# Reshaping a nanobody against a Saccharomonospora DUF6416 protein

The surface covered by the binder brought together distant parts of the target's chain: its N-terminal segment, a loop and helix near the middle, and strands joined by a glycine-rich turn toward the C terminus. The target was a DUF6416 domain-containing protein from Saccharomonospora, possibly just one domain of it, and the binder was a 112-residue nanobody.

Target sequence: MFADDDPVWEQHSGGRGHRDRPEWRCPDDLALAETFYGTVRGRAKVFLDVLIDHPGILLGVTDLHHLTGEDAFGTRRSVAGVVSGLHRAHRDSGRRYPFHWWGGDFVCYGMKPGVAELFRRAREGGAA

Starting nanobody: EVQLVESGGGLVQAGGSLRLSCVASGIDIEYNFLAWYRQPPGNERDWVATIIRDFIFYADSVKGRFTVSRDNAKNTLYLQMNSLEPEDTATYYCWDDDNDIWGQGTLVTVSS

Predicted starting complex, target first:
Amino acid sequence: MFADDDPVWEQHSGGRGHRDRPEWRCPDDLALAETFYGTVRGRAKVFLDVLIDHPGILLGVTDLHHLTGEDAFGTRRSVAGVVSGLHRAHRDSGRRYPFHWWGGDFVCYGMKPGVAELFRRAREGGAA
Amino acid sequence: EVQLVESGGGLVQAGGSLRLSCVASGIDIEYNFLAWYRQPPGNERDWVATIIRDFIFYADSVKGRFTVSRDNAKNTLYLQMNSLEPEDTATYYCWDDDNDIWGQGTLVTVSS
Repeated sequence: MFADDDPVWEQHSGGRGHRDRPEWRCPDDLALAETFYGTVRGRAKVFLDVLIDHPGILLGVTDLHHLTGEDAFGTRRSVAGVVSGLHRAHRDSGRRYPFHWWGGDFVCYGMKPGVAELFRRAREGGAA
Repeated sequence: EVQLVESGGGLVQAGGSLRLSCVASGIDIEYNFLAWYRQPPGNERDWVATIIRDFIFYADSVKGRFTVSRDNAKNTLYLQMNSLEPEDTATYYCWDDDNDIWGQGTLVTVSS
């Protein structure tokens, strides 16, 4: 598990939407996280839930496929397609993506523990 | 300046084994995000494996047959390739994700 301040989160952070926006702040961005989480649907929400539940852990395609049991997570291309379902929520949030990815061709994904805690609260608050 | 130099390629029979090396300079291989890619003749580069600190990820086509390791004292990344198949024939490249630097490649030919 990588801590929030581990260099890993800044060493290889890909994607232009990743670095040009402010990070998610726990607890200050809770309302924004609730809106983000509530907007995301389908397999994109399944993807988020897996990352929220594995804070600070890097998950590859095989890990995502195993944890979800869904064929949509069976290849790097199909996972990238699932992740694209977050585009509108990300665009509207004014924040970085709540997760990171690595390896040029989207080899693995991870969520900082602090961001995972923020989204865990957002998910639970919506269920209350 | 970051440089990566692959070696260990050659001709091998199907079912055989081969170990590739990627010697790095200008970086500390222990902490950098490194990958192996391969380019089959007439095709695009395909991802093979990535090592990120304590995490190692493999493409489905090589999982169980290929193993990535590091020797920090030699600043060298390895790709151990077992149970080779003709479909593994390619030029193999080492890539440093941190600096976006590629090695020159080493050719592996697997004959049937």

All structures here were computer models, and every outcome was a prediction drawn from them rather than a measurement. Numbering runs sequentially along each chain and follows no antibody scheme. Each variant was built on, and compared with, the best design so far, called the parent. The starting nanobody could not be placed on the target with confidence.

## CDR2 and the adjoining CDR3 loop

Changing phenylalanine 57 to isoleucine in CDR2 gave a poorer predicted binder. An aromatic ring became a smaller, branched side chain, but neither design had a reliable placement, so contacts could not explain the difference. The starting sequence remained the parent.

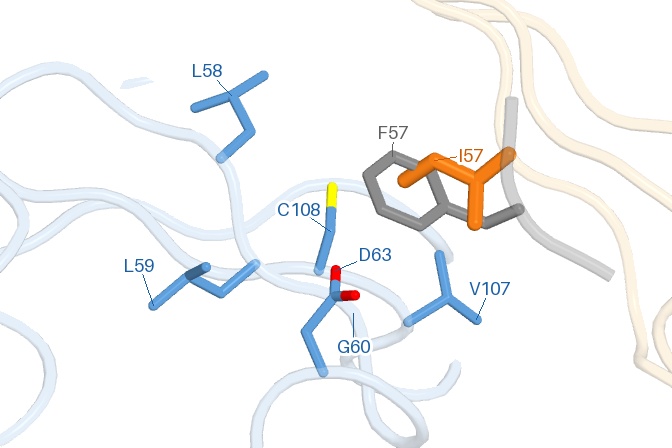
Phenylalanine 57 to isoleucine near target Leu58, Gly60, Val107 and Cys108, with the old side chain in gray, the new one in orange and target residues in blue. Each close-up shows one of several predicted models, with close polar atoms joined by dashes; the text counts only contacts that most of the models share.

Phenylalanine 55 to tyrosine in CDR2, together with aspartate 98 to threonine in CDR3, was predicted to stabilize the complex. The nanobody now took up a defined position, with Tyr55 against the target's Phe2 and Leu58, and Thr98 against its Gln11. Tyrosine kept a ring suited to those hydrophobic neighbors while adding a hydroxyl, and threonine removed a negative charge. Either or both could have helped. This variant became the parent.

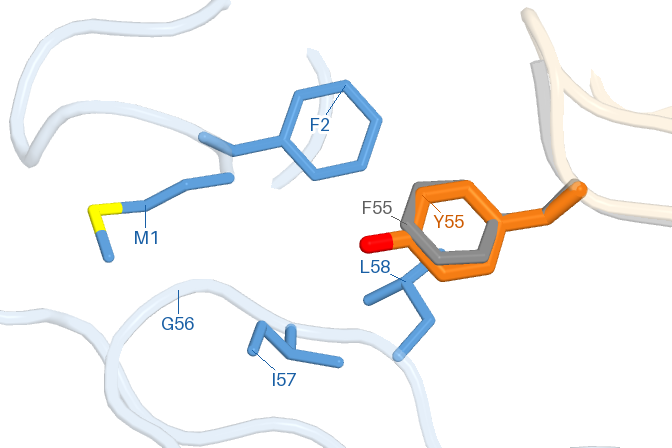
Phenylalanine 55 to tyrosine, with target Met1, Phe2 and Leu58.

For tyrosine 55 to glutamate, the predicted effect was strongly negative. The ring had rested on target Phe2 and Leu58, and without it the binding position became uncertain. A carboxylate is costly to shield from water and offers little to nonpolar neighbors, which probably explained the loss. Tyr55 stayed.

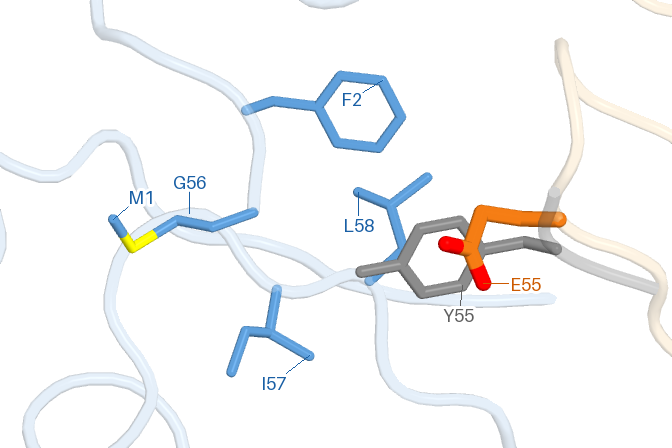
Tyrosine 55 to glutamate beside target Phe2, Gly56 and Leu58.

## CDR3 and CDR1 around the target's Gln11

Aspartate 97 to leucine with threonine 98 to asparagine, both in CDR3, was predicted to destabilize the complex severely. In the parent, Asp97 hydrogen-bonded to the backbone of target Gly103, while Thr98 lay against Gln11. The variant had no dependable placement. Leucine's side chain cannot form such a bond, a plausible cause, although the asparagine may have contributed. Both substitutions were discarded.

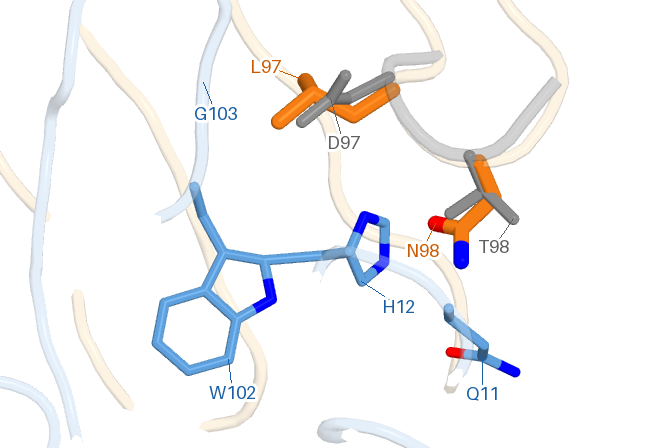
Aspartate 97 to leucine and threonine 98 to asparagine, overlaid on the parent's pose near target Gln11, His12, Trp102 and Gly103.

Asparagine 32 to lysine in CDR1, paired with threonine 98 to lysine, left predicted binding essentially unchanged. Lys32 only grazed target Gln11, as the asparagine had, and Lys98 took over threonine's contact with that residue. The binder's Phe33 also reached target Gly103. Neither lysine found a salt bridge, and their tolerance suggested room for long, charged side chains here. The parent was retained.

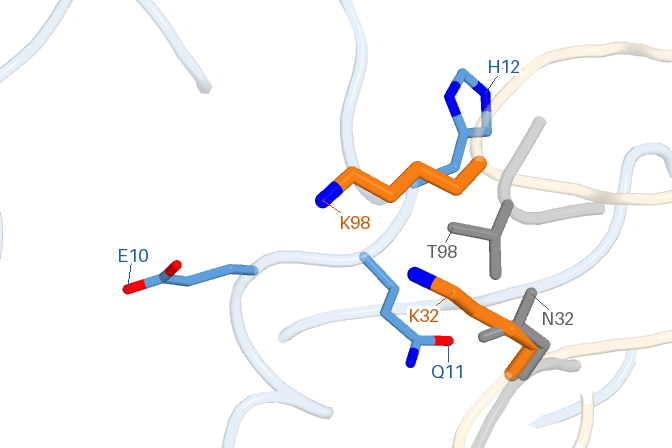
Asparagine 32 to lysine and threonine 98 to lysine, with target Glu10, Gln11 and His12.

Combining phenylalanine 33 to tryptophan in CDR1 with aspartate 97 to threonine produced a poorer predicted binder. Phe33 had been nestled among target Val8, His12, Trp102 and Cys108, and Asp97 had bonded to the Gly103 backbone. The variant could not be positioned reliably. The larger ring may have crowded its site, or threonine may have been a poor stand-in for the carboxylate. Neither was kept.

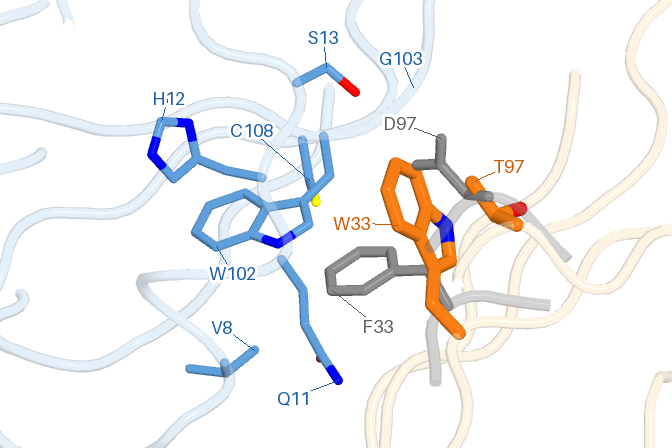
Phenylalanine 33 to tryptophan and aspartate 97 to threonine among target Val8, His12, Trp102, Gly103 and Cys108.

On its own, aspartate 97 to glutamate was predicted to be neutral. The longer side chain preserved the bond to the target's Gly103 backbone, added one to Ser13, and leaned against both residues. The binder's Ile52 also met target Trp102. An acid of either length therefore seemed acceptable, but the added contacts brought no clear advantage, perhaps because a more flexible side chain costs more to hold still. Asp97 remained.

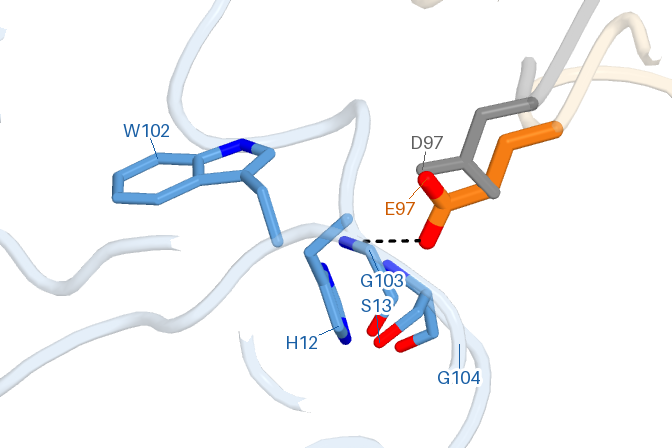
Aspartate 97 to glutamate, with target His12, Ser13, Trp102 and Gly103.

## CDR2 and the neighboring CDR1 loop

Tyrosine 55 to methionine had a negative predicted effect. Methionine reached the same target residues, Phe2 and Leu58, and the binder's Ile52 gained contact with Leu58 and Trp102, so the contacts alone did not account for the decline. A flat, rigid ring may have fitted this patch better than a flexible chain. The parent kept its tyrosine.

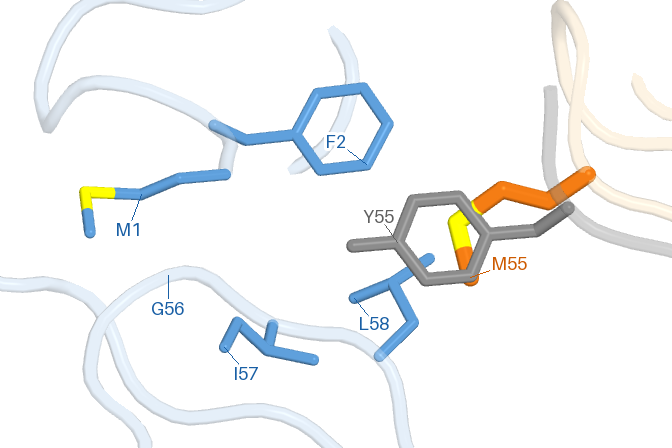
Tyrosine 55 to methionine next to target Met1, Phe2 and Leu58.

Tyrosine 55 to valine plus phenylalanine 57 to asparagine made a far poorer predicted binder. In the parent, Tyr55 covered target Phe2 and Leu58, and Phe57 spread across Leu58, Gly60, Val107 and Cys108. With both rings gone, no trustworthy placement remained. A short branched residue and a polar amide probably could not cover this largely hydrophobic surface, though their separate costs were unknown. The pair was dropped.

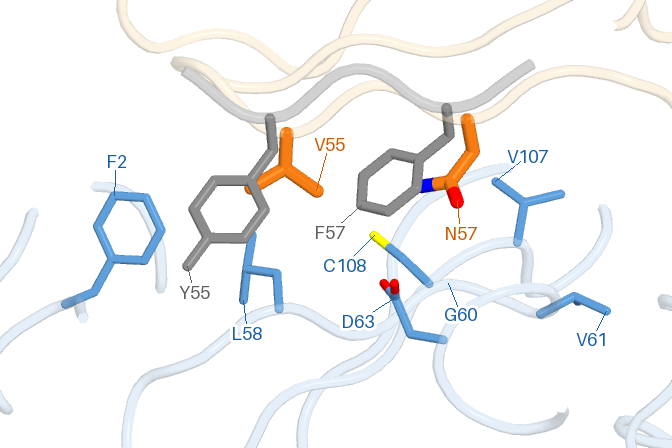
Tyrosine 55 to valine and phenylalanine 57 to asparagine, with target Phe2, Leu58, Gly60, Val107 and Cys108.

Back in CDR1, asparagine 32 to isoleucine made no appreciable difference to predicted stability. Asparagine had only brushed target Gln11, and isoleucine made no lasting contact at all. Elsewhere, the binder's Ile52 gained contact with target Trp102, while Thr98 lost its contact with Gln11. Position 32 appeared too peripheral for added hydrophobicity to matter, and the parent stood.

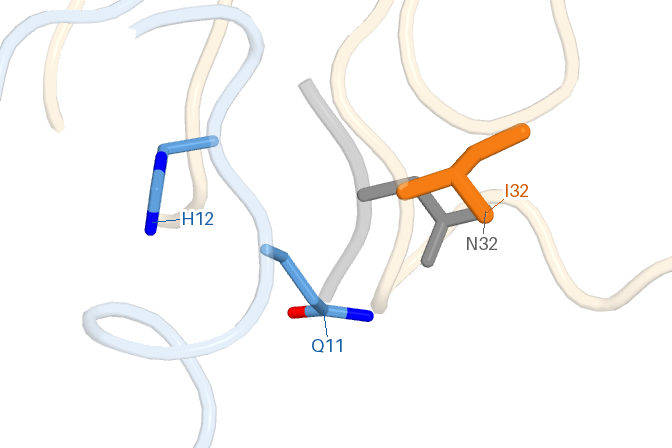
Asparagine 32 to isoleucine near target Gln11 and His12.

Arginine 53 to tryptophan with tyrosine 55 to phenylalanine, both in CDR2, was predicted to destabilize the complex greatly. Arg53 had lain against target Phe2 and formed a salt bridge with Asp6, while Tyr55 rested on Phe2 and Leu58. The variant's position was unresolved. Tryptophan could not replace the charge pairing, but Phe55 had also been present in the unplaced starting design, so the missing hydroxyl may have mattered too. The parent was unchanged.

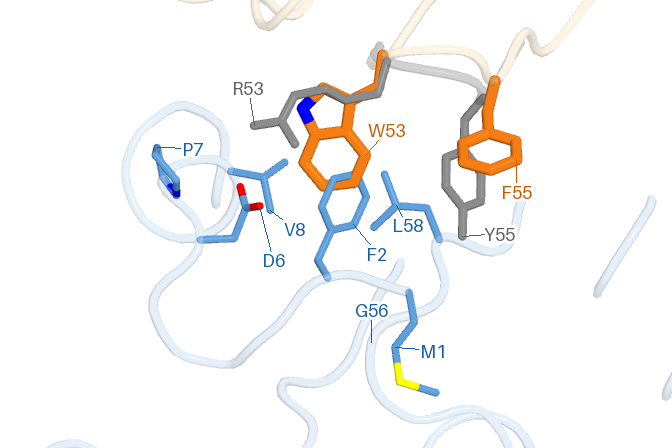
Arginine 53 to tryptophan and tyrosine 55 to phenylalanine, overlaid on the parent's pose near target Phe2, Asp6 and Leu58.

## CDR1 facing the target's Trp102

Tyrosine 31 to alanine together with phenylalanine 33 to methionine yielded a better predicted binder. Tyr31 had just skimmed target Gln11, and alanine made no persistent contact. Met33 kept phenylalanine's contacts with target His12 and Trp102 but gave up Val8 and Cys108. Meanwhile, the binder's Ile52 settled against target Leu58 and Trp102, and Thr98 left Gln11. Removing bulk from CDR1 may have let the nanobody seat more comfortably, though neither substitution could be credited alone. Both were carried into the new parent.

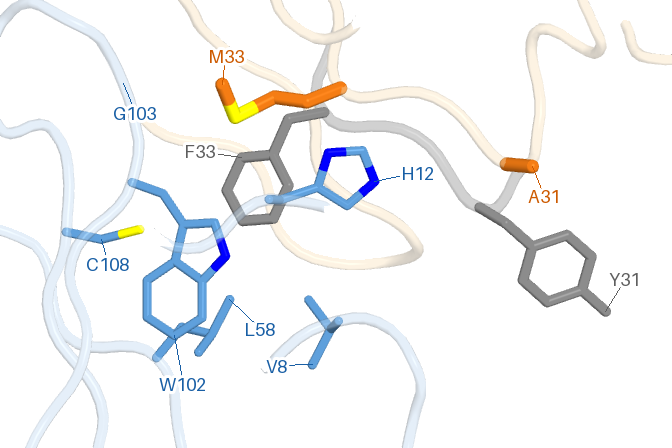
Tyrosine 31 to alanine and phenylalanine 33 to methionine, with target Val8, His12, Leu58, Trp102 and Cys108.

The predicted effect of alanine 31 to isoleucine with asparagine 32 to histidine was negligible. Neither old residue touched the target consistently. Ile31 made only glancing contact with target Gln11, and His32 stayed clear. Both positions seemed to lie outside the working interface, and the parent kept Ala31 and Asn32.

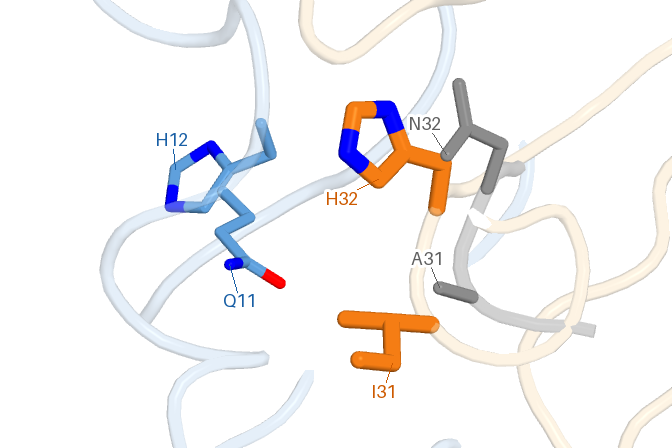
Alanine 31 to isoleucine and asparagine 32 to histidine beside target Gln11 and His12.

Methionine 33 to proline was predicted to stabilize the complex substantially. Proline retained the contact with target Trp102 and exchanged His12 for Gln11. Other parts of the binder engaged as well: framework Tyr37 hydrogen-bonded to the backbone of target Gly104, Trp95 in CDR3 met Gly103, and Asp97 formed a main-chain hydrogen bond with the main chain of Ser13. Proline is compact, restricts the backbone and often sits well against aromatic rings, so it may have steadied CDR1 while allowing a closer approach. This variant became the parent.

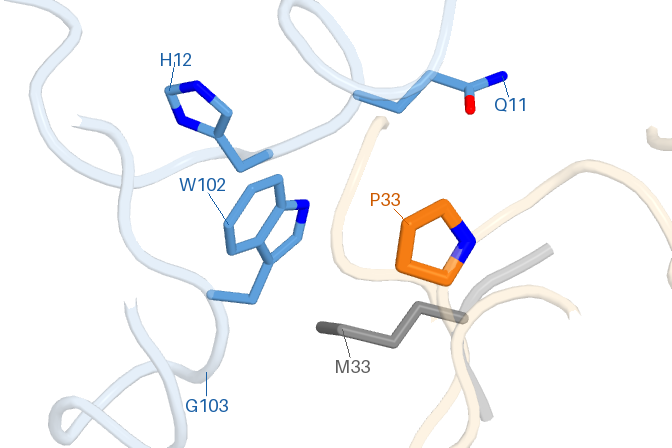
Methionine 33 to proline, with target Gln11, His12, Trp102 and Gly103.

## CDR2 and CDR3 on either side of the site

Arginine 53 to glutamine in CDR2, with aspartate 100 to valine in CDR3, had a large negative predicted effect. Gln53 still lay against target Phe2, but the salt bridge to Asp6 became an ordinary hydrogen bond. Val100 scarcely reached target Ser13, where the aspartate had rested, and the binder's Tyr37 lost its bond to Gly104. The lost charge pairing was a likely contributor, but it could not be separated from the CDR3 change. Neither substitution was adopted.

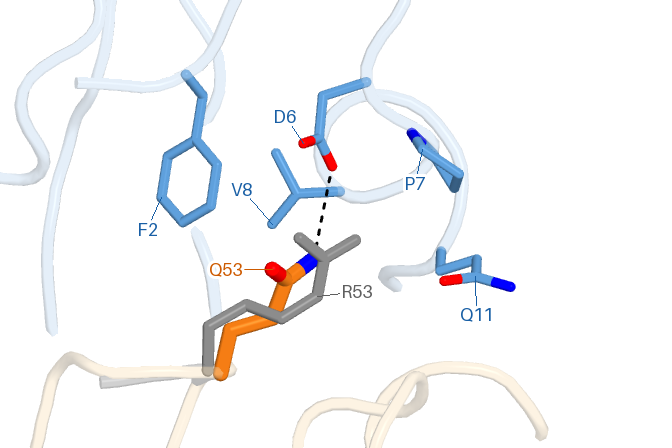
Arginine 53 to glutamine near target Phe2, Asp6 and Val8.

Phenylalanine 57 to asparagine with aspartate 97 to asparagine resulted in a much poorer predicted binder. Asn57 held only target Val107, relinquishing Leu58, Gly60 and Cys108. Asn97 bonded to target Ser13 and the backbones of Gln11 and Gly103, but lacked aspartate's contact with His12 and its bonds to the Ser13 backbone. The binder's Tyr55 shifted from Phe2 to Cys108, and framework Lys63 lost a hydrogen bond to target Thr62. A new bond from the Ala31 backbone to target Gln11 evidently did not compensate. Both the lost ring and the lost charge may have mattered, and the parent was kept.

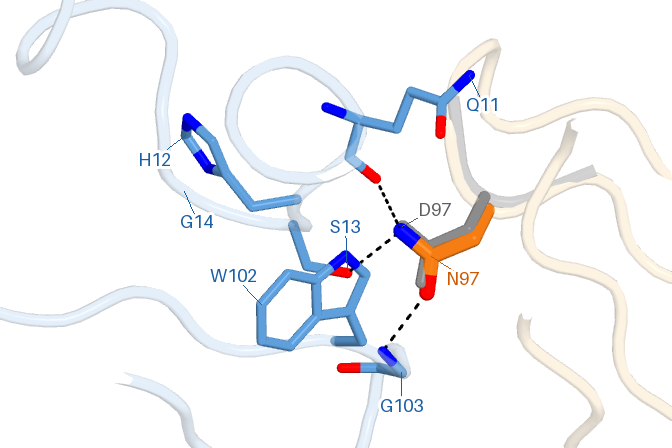
Aspartate 97 to asparagine, with target Gln11, His12, Ser13 and Gly103.

Phenylalanine 57 to valine, made alone, was predicted to destabilize the complex. Where the ring had spanned target Leu58, Gly60, Val107 and Cys108, valine made only faint contact with Val107. The binder's Tyr55 left Phe2 for Cys108 and a bond to the Gly60 backbone, Thr50 lost Val107, and Asp97 gained Trp102. Hydrophobicity without the ring's breadth was apparently insufficient, in keeping with the earlier isoleucine result. Phe57 was retained.

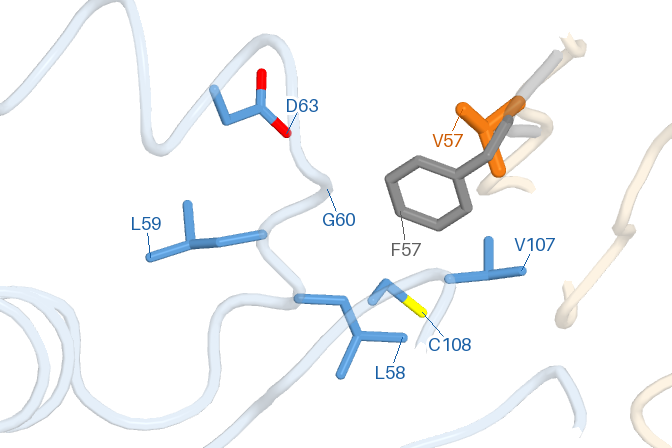
Phenylalanine 57 to valine among target Leu58, Gly60, Val107 and Cys108.

## The assembled interface

The best design overall was the Pro33 variant, which also carried Ala31, Tyr55 and Thr98. It was a far better predicted binder than the starting nanobody, and its interface was modeled with confidence.

Final nanobody: EVQLVESGGGLVQAGGSLRLSCVASGIDIEANPLAWYRQPPGNERDWVATIIRDYIFYADSVKGRFTVSRDNAKNTLYLQMNSLEPEDTATYYCWDDTNDIWGQGTLVTVSS

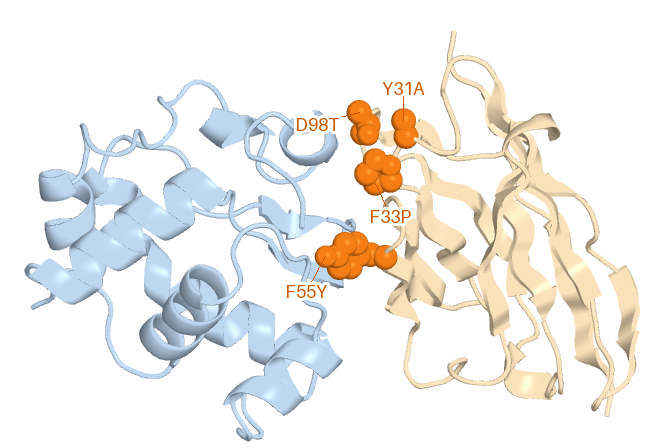
The whole final complex, with the target in pale blue, the binder in pale orange and side chains that differ from the start as orange spheres.

The predictions favored broad aromatic side chains on the target's hydrophobic patch: the binder's Tyr55 over Phe2 and Leu58, and Phe57 over Leu58, Gly60, Val107 and Cys108. Every variant that removed either ring fared worse. The binder's Ile52, Thr50 and Trp47 extended this coverage, although they were never varied. Opposite target Trp102, the models preferred a compact, rigid proline at position 33.

For polar contacts, the predictions favored an acid at binder position 97, facing target Ser13 and the Gly103 backbone, and arginine at 53, paired with target Asp6. The case against other chemistries at those positions, and at Asp100, rested on double substitutions and was less certain. Binder positions 31 and 32 tolerated varied side chains, and 98 accepted threonine or lysine. The changes to avoid, by these predictions, were shrinking or charging the CDR2 rings, restoring bulk at 33, and removing the charges at 53 and 97.